# Designing a minibinder against an ANIS5 cation-binding domain protein

The target is an ANIS5_cation-bd domain-containing protein from Ascarididae.

Target sequence: MYAAILLTLVAISFYGIRAEDDEPTTLPPMEPCPKTWQALQPKFLTEVTEEARERFDAIIADKSLSIAESEDKLSKWAAEQGEQIQSQFDDAKKKLQSMFAKEKEAIANSSLSDAAKQAFAKINVIIEDKRQTAEQHAQQIKAFMDSLSEDVRNEMKEFMKSEVGNAIEKIKNELH

Starting binder sequence: MSDKEFYKELGEAAYAIIEALLNNEEYLSEEQKKAIKEILDEVEKEKDPKKKFEILGKLLFTIII

Co-folded model of the target and the binder:
Amino acid sequence: MYAAILLTLVAISFYGIRAEDDEPTTLPPMEPCPKTWQALQPKFLTEVTEEARERFDAIIADKSLSIAESEDKLSKWAAEQGEQIQSQFDDAKKKLQSMFAKEKEAIANSSLSDAAKQAFAKINVIIEDKRQTAEQHAQQIKAFMDSLSEDVRNEMKEFMKSEVGNAIEKIKNELH
Amino acid sequence: MSDKEFYKELGEAAYAIIEALLNNEEYLSEEQKKAIKEILDEVEKEKDPKKKFEILGKLLFTIII
Repeated sequence: MYAAILLTLVAISFYGIRAEDDEPTTLPPMEPCPKTWQALQPKFLTEVTEEARERFDAIIADKSLSIAESEDKLSKWAAEQGEQIQSQFDDAKKKLQSMFAKEKEAIANSSLSDAAKQAFAKINVIIEDKRQTAEQHAQQIKAFMDSLSEDVRNEMKEFMKSEVGNAIEKIKNELH
Repeated sequence: MSDKEFYKELGEAAYAIIEALLNNEEYLSEEQKKAIKEILDEVEKEKDPKKKFEILGKLLFTIII
């Protein structure tokens, strides 16, 4: 749940790093070496043409797209790459959906207060509204978190700390 | 809370998960571990909490996917 917030904001960070400043006549980008990031890229991106990779990156970098628009463009991109790459892309999407579902279960089965459970449910409603940009999601989540009592925010934070080991187990299972 | 505090808290959570992944090294190659450590070193140089979180979030997403 804080993990679900993180997963949504991970997508925002992916967009933000790629599209933060795109004026080629000013300063060169300040970012880690491309070889460093290449070792970490998803498998489906290692197996496409350079042109296909550039189109994928352009969709990710477009901050003006809603989540739904980005997903639609990425799905069309994946379909153009052939069955194997489309299958690998779809598997990555299923892993993210499964992690989100598992976090919802963890909250439902927890000893969190009713107020904290309701707060997580509201964040899930915000995350599920895919008509917004990733930046709009971050601002709505922040505004909602600001409306909560400090006791509820602290309860949510402590729950997230206790789930670090469980989150790792979920990630390892989804990678296999 | 301020935007700065918000992104600082998100960055701390992402960092904790990334460290836990590094400590469970059996599924990460040595090349991947080296890349993660290099990116974490670059994050230490960044002063803006939003940019720090954006780098950490990208790193975590990349490892998961």

Every structure and binding outcome described here comes from a predictive model, and none has been measured.

Design 1. With the swaps A13I and E38D, predicted affinity is about the same as for the starting binder. In the first helix, A13 lies against target Y2 and L6, whereas the larger I13 meets target M160. In the second helix, the shorter D38 gives up the hydrogen bond that E38 makes to target T36. The start remains the parent sequence.

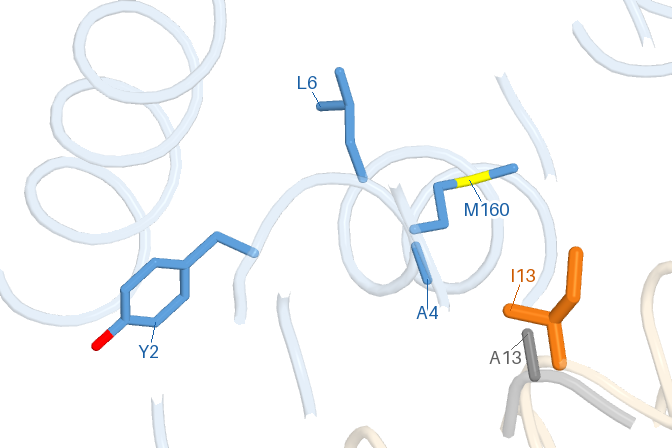
A13I, with the old side chain in gray, the new one in orange, and target Y2, A4, L6 and M160 in blue. These views use one predicted model apiece and draw its polar contacts as dashes; the discussion ignores those that don't recur across predictions.

Design 2. Combining Y27F, I55L, L59F and I65A gives a binder predicted to bind worse. In the parent, Y27 touches target L175, L59 rests on target W37, and the terminal I65 sits against target P42 and A92, while I55 makes little contact. Alanine may leave too little side chain at the terminus, but the model cannot place this variant reliably, so the cause stays open. The swaps are dropped.

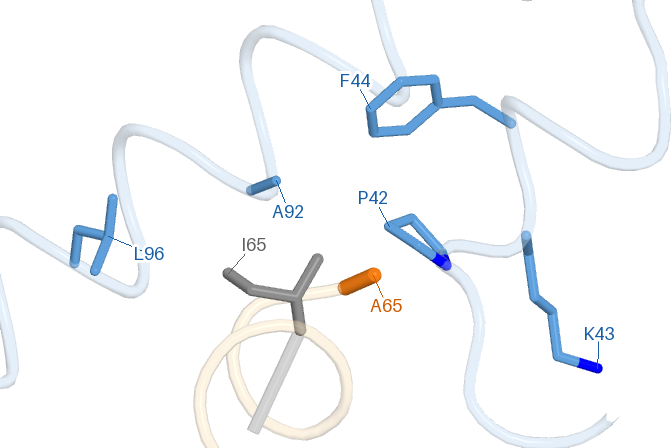
I65A, shown with target P42, F44, A92 and L96.

Design 3. S2I, A20S, F53M and I65Y together decrease predicted affinity. Three of them alter nonpolar contacts: binder A20 with target I168, F53 with target L9, and I65 with target P42 and A92. Serine adds polarity and tyrosine adds bulk, either of which could be unwelcome, although there is no trustworthy bound structure to check. The parent stands.

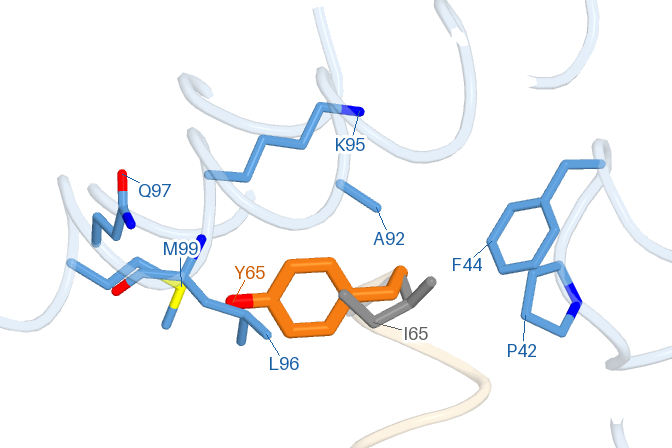
I65Y laid onto the earlier design's pose, near target P42, F44, A92, K95 and L96.

Design 4. The pair I17Q and T62Y increases predicted affinity. In the third helix, T62 reaches only target L40, but Y62 spreads across target F14, W37, L40, Q41 and P42. A broad ring suits such an aromatic, largely nonpolar patch and plausibly helps. However, binder position 17 also changes partners, from target L6 to V164, so neither swap can take sole credit. This design becomes the parent sequence.

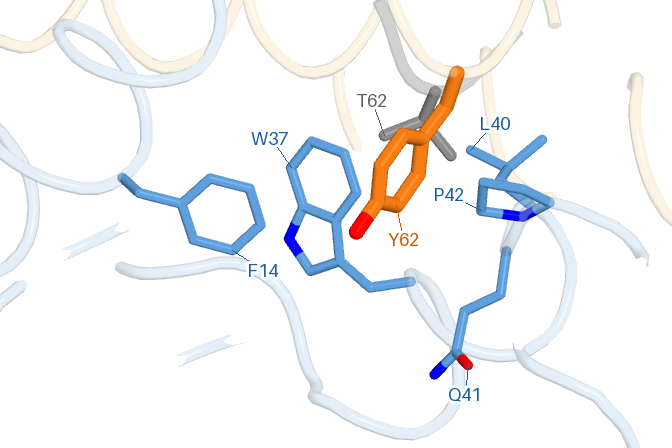
T62Y among target F14, W37, L40, Q41 and P42.

Design 5. Carrying F6Q and E25D, the binder is far less likely to bind, by the model, and has no dependable placement. The parent's F6 lies against target I141 and K142, while its loop residue E25 has no lasting partner. Replacing a nonpolar ring with a polar amide is therefore the likelier cause, though it is not tested alone. Neither swap is kept.

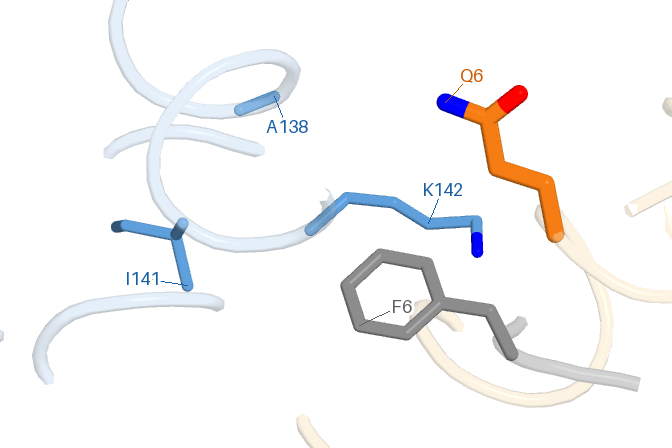
F6Q beside target A138, I141 and K142.

Design 6. A35E, E38K, F61L and I64A leave predicted affinity essentially unchanged. Binder E35 adds hydrogen bonds to the backbone of target W37, Q38 and A39, while K38 loses the bond to target T36. L61 retains target V10 and L96 and adds F14, and A64 still touches target M99. Elsewhere, binder Q32 gains a backbone partner in target A39, but K50 loses its salt bridge to target E135. Gains and losses may cancel, and the parent stays.

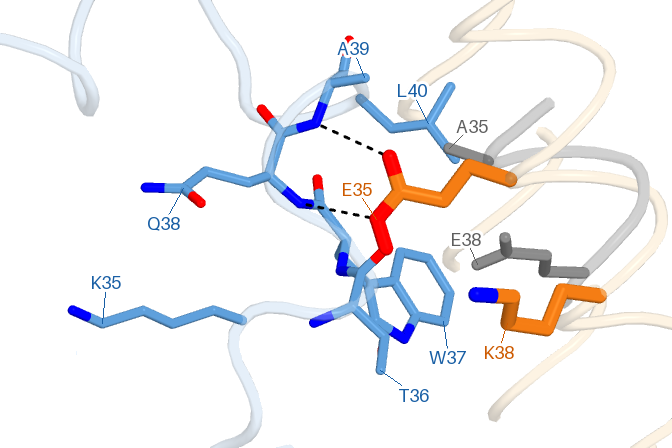
A35E and E38K along target T36, W37, Q38, A39 and L40.

Design 7. With N24W and E38T, the binder is predicted to bind about as well as its parent. N24 only grazes target E169, whereas W24 lies across target I171, K172 and H176. T38 touches target T36 without the former hydrogen bond. A large new contact evidently need not improve the prediction, and the swaps are set aside.

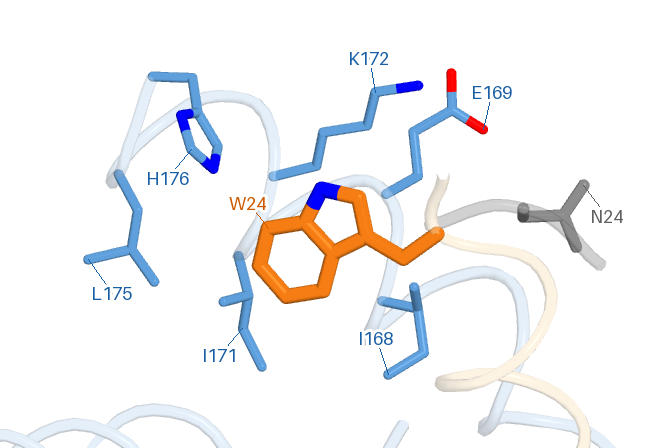
N24W near target E169, I171, K172 and H176.

Design 8. After Q17D, Q32W, I36W and L59M, predicted affinity decreases. The parent's Q32 and I36 both meet target L40, so two tryptophans could crowd that spot. D17 also introduces a charge where Q17 touches the nonpolar target V164, and M59 alters the partner of target W37. These remain guesses, since the model settles on no convincing complex. The parent is retained.

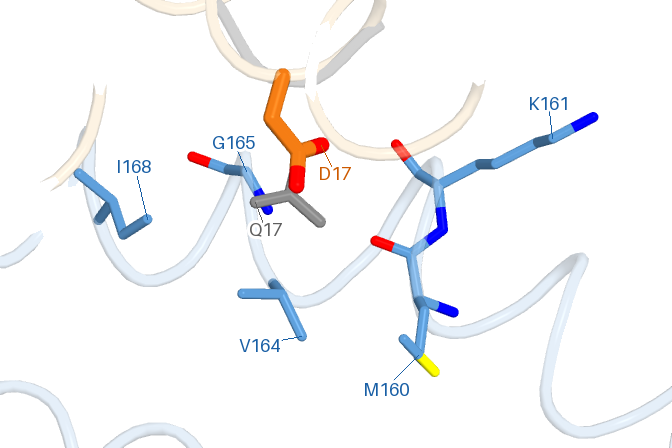
Q17D laid onto the earlier design's pose, near target M160, K161, V164 and I168.

Design 9. The set F6M, E9D, E38Q and E42R is predicted to bind worse. Binder M6 keeps target K142 but loses I141. D9 preserves the salt bridge to target K157, Q38 preserves the hydrogen bond to target T36, and R42 bonds to the backbone of target E31 while touching P32 and C33. The binder also shifts, separating its K50, E54 and K58 from target E135, S13 and F14, respectively. Those losses may outweigh the arginine's gains, and nothing carries forward.

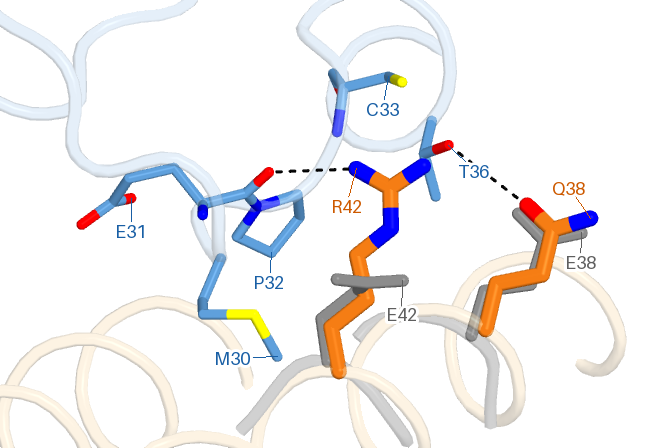
E42R and E38Q with target E31, P32, C33 and T36.

Design 10. Two prolines, E25P and E54P, make no appreciable difference to predicted affinity. Binder position 25 stays free of steady contacts. P54 loses the packing of E54 against target I12, S13 and G16, along with a backbone hydrogen bond to S13, and the binder moves. Since proline also tends to disrupt helices, the contacts do not explain this tolerance. The parent stays.

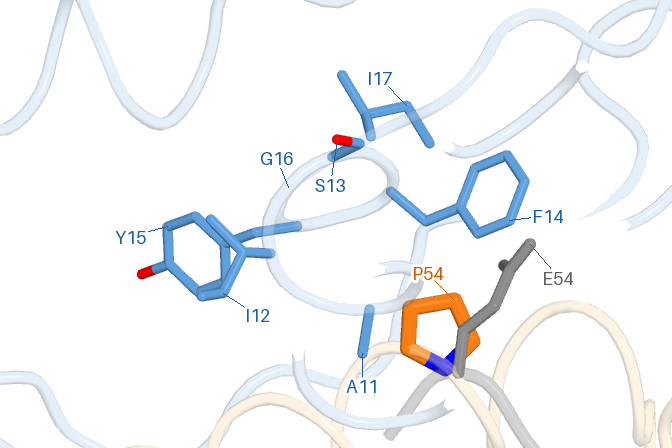
E54P beside target I12, S13, G16 and I17.

Design 11. L28Q with L59D sharply decreases predicted affinity, leaving no credible binding arrangement. The parent's L28 has no steady target contact, but L59 rests on target W37. Putting a carboxylate against that ring probably exchanges favorable nonpolar packing for the cost of stripping water from a charge. An effect of L28Q on the binder's fold cannot be excluded. Both are discarded.

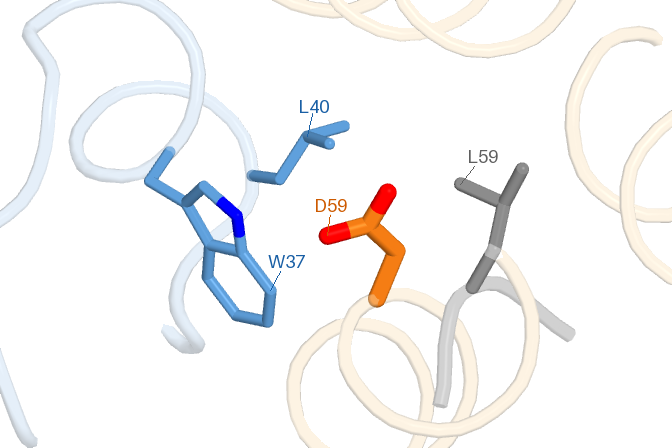
L59D next to target W37 and L40.

Design 12. When E9D and A13I are combined, predicted affinity increases greatly. D9 keeps the salt bridge to target K157, and I13 extends alanine's contact with target M160 to include K157 and K161. Binder E12 now forms a second salt bridge to K157. Isoleucine can cover the hydrocarbon stems of lysines while acids pair with a charged tip, which may explain the gain. Each swap appeared earlier without an overall benefit (designs 1 and 9), so the accompanying residues seem to matter. This is the new parent sequence.

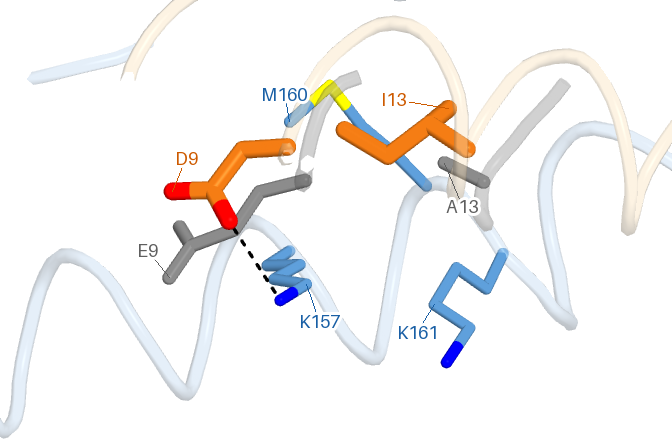
A13I and E9D against target K157, M160 and K161.

Design 13. With E25Q, E42A, F61H and I63V, the binder is less likely to bind, by the model. The more polar H61 keeps target V10 but loses F14, and V63 lacks the backbone hydrogen bond that I63 makes with target K172. Q25 has no steady partner, and A42 touches target P32 instead of M30. Thinner contact along the third helix may be responsible. The parent is unchanged.

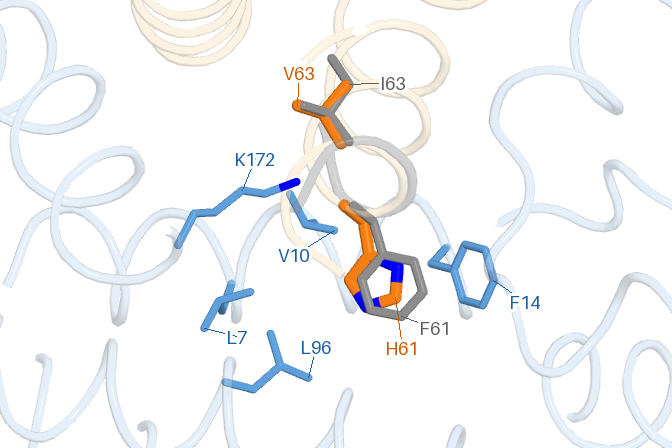
F61H and I63V with target V10, F14, L96 and K172.

Design 14. F53L and I55F yield a design predicted to bind worse. Binder position 53 moves from target L9 and I12 to S13 and I17, while F55 keeps target M30 and adds E31. Binder N24 and E42 lose their contacts with target E169 and M30. Both swaps preserve nonpolar character, which suggests that shape matters too. Neither is adopted.

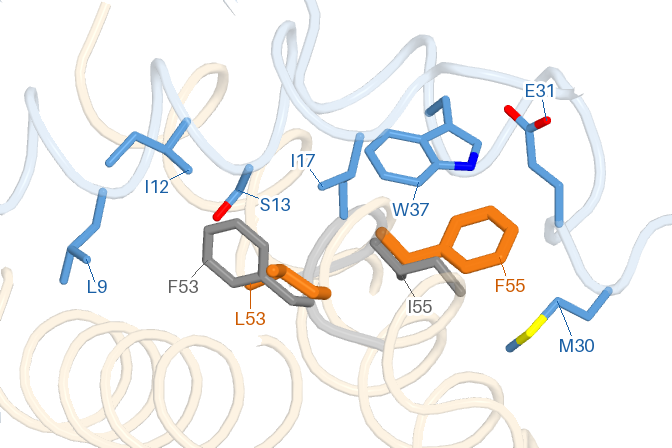
F53L and I55F with target L9, I12, S13, I17, M30 and E31.

Design 15. The swaps D3E, E25D, Y27T and I65V increase predicted affinity. In the binder's loop, D25 forms a salt bridge with target K172, which E25 only brushes. The other three give up contacts. E3 loses the salt bridge to target K142, and T27 keeps only target H176. V65 releases target F44 but retains P42, A92, L96 and a backbone hydrogen bond to K95. The new salt bridge is a plausible contributor, although E25D also appears in design 5, with a different parent and outcome. All four swaps are kept.

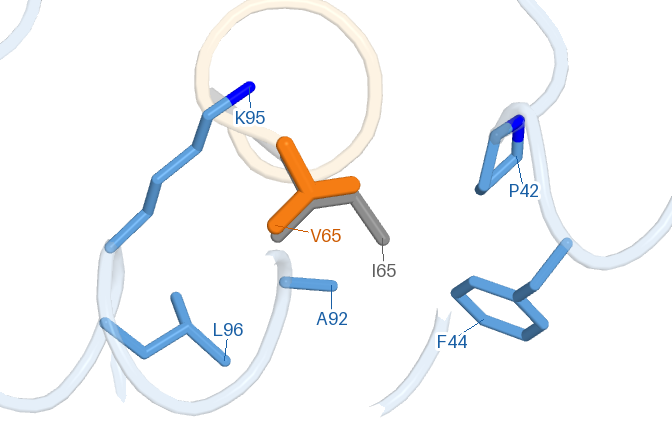
I65V with target P42, F44, A92, K95 and L96.

Design 15 is the best overall. It carries D3E, E9D, A13I, I17Q, E25D, Y27T, T62Y and I65V, has a confidently modelled interface, and is predicted to bind far better than the start.

Final binder sequence: MSEKEFYKDLGEIAYAQIEALLNNDETLSEEQKKAIKEILDEVEKEKDPKKKFEILGKLLFYIIV

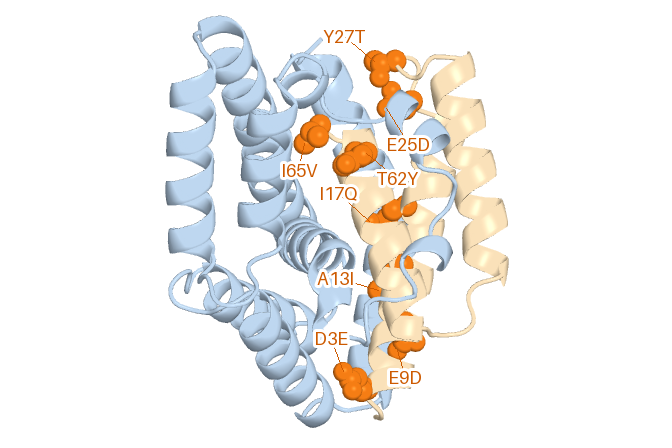
The final complex, with the target in pale blue, the binder in pale orange and side chains that differ from the start as orange spheres.

The predictions favor a binder whose third helix and terminus cover the target's nonpolar surface. That means a large aromatic at binder position 62 for target F14, W37 and L40, leucine at 59 for target W37, a nonpolar residue at 61 for target V10 and L96, and a branched aliphatic at 65 for target P42, A92 and L96. In the first helix, they favor phenylalanine at 6 for target I141, isoleucine at 13 for target M160 and its neighboring lysines, and neutral glutamine at 17. Acids at binder positions 9, 12 and 25 complement target K157 and K172, while position 38 tolerates several side chains.

The predictions argue against polar or charged replacements at binder positions 6, 59 and 61, alanine or tyrosine at 65, and paired tryptophans at 32 and 36. Because every design changes several residues, these preferences are inferences from combinations.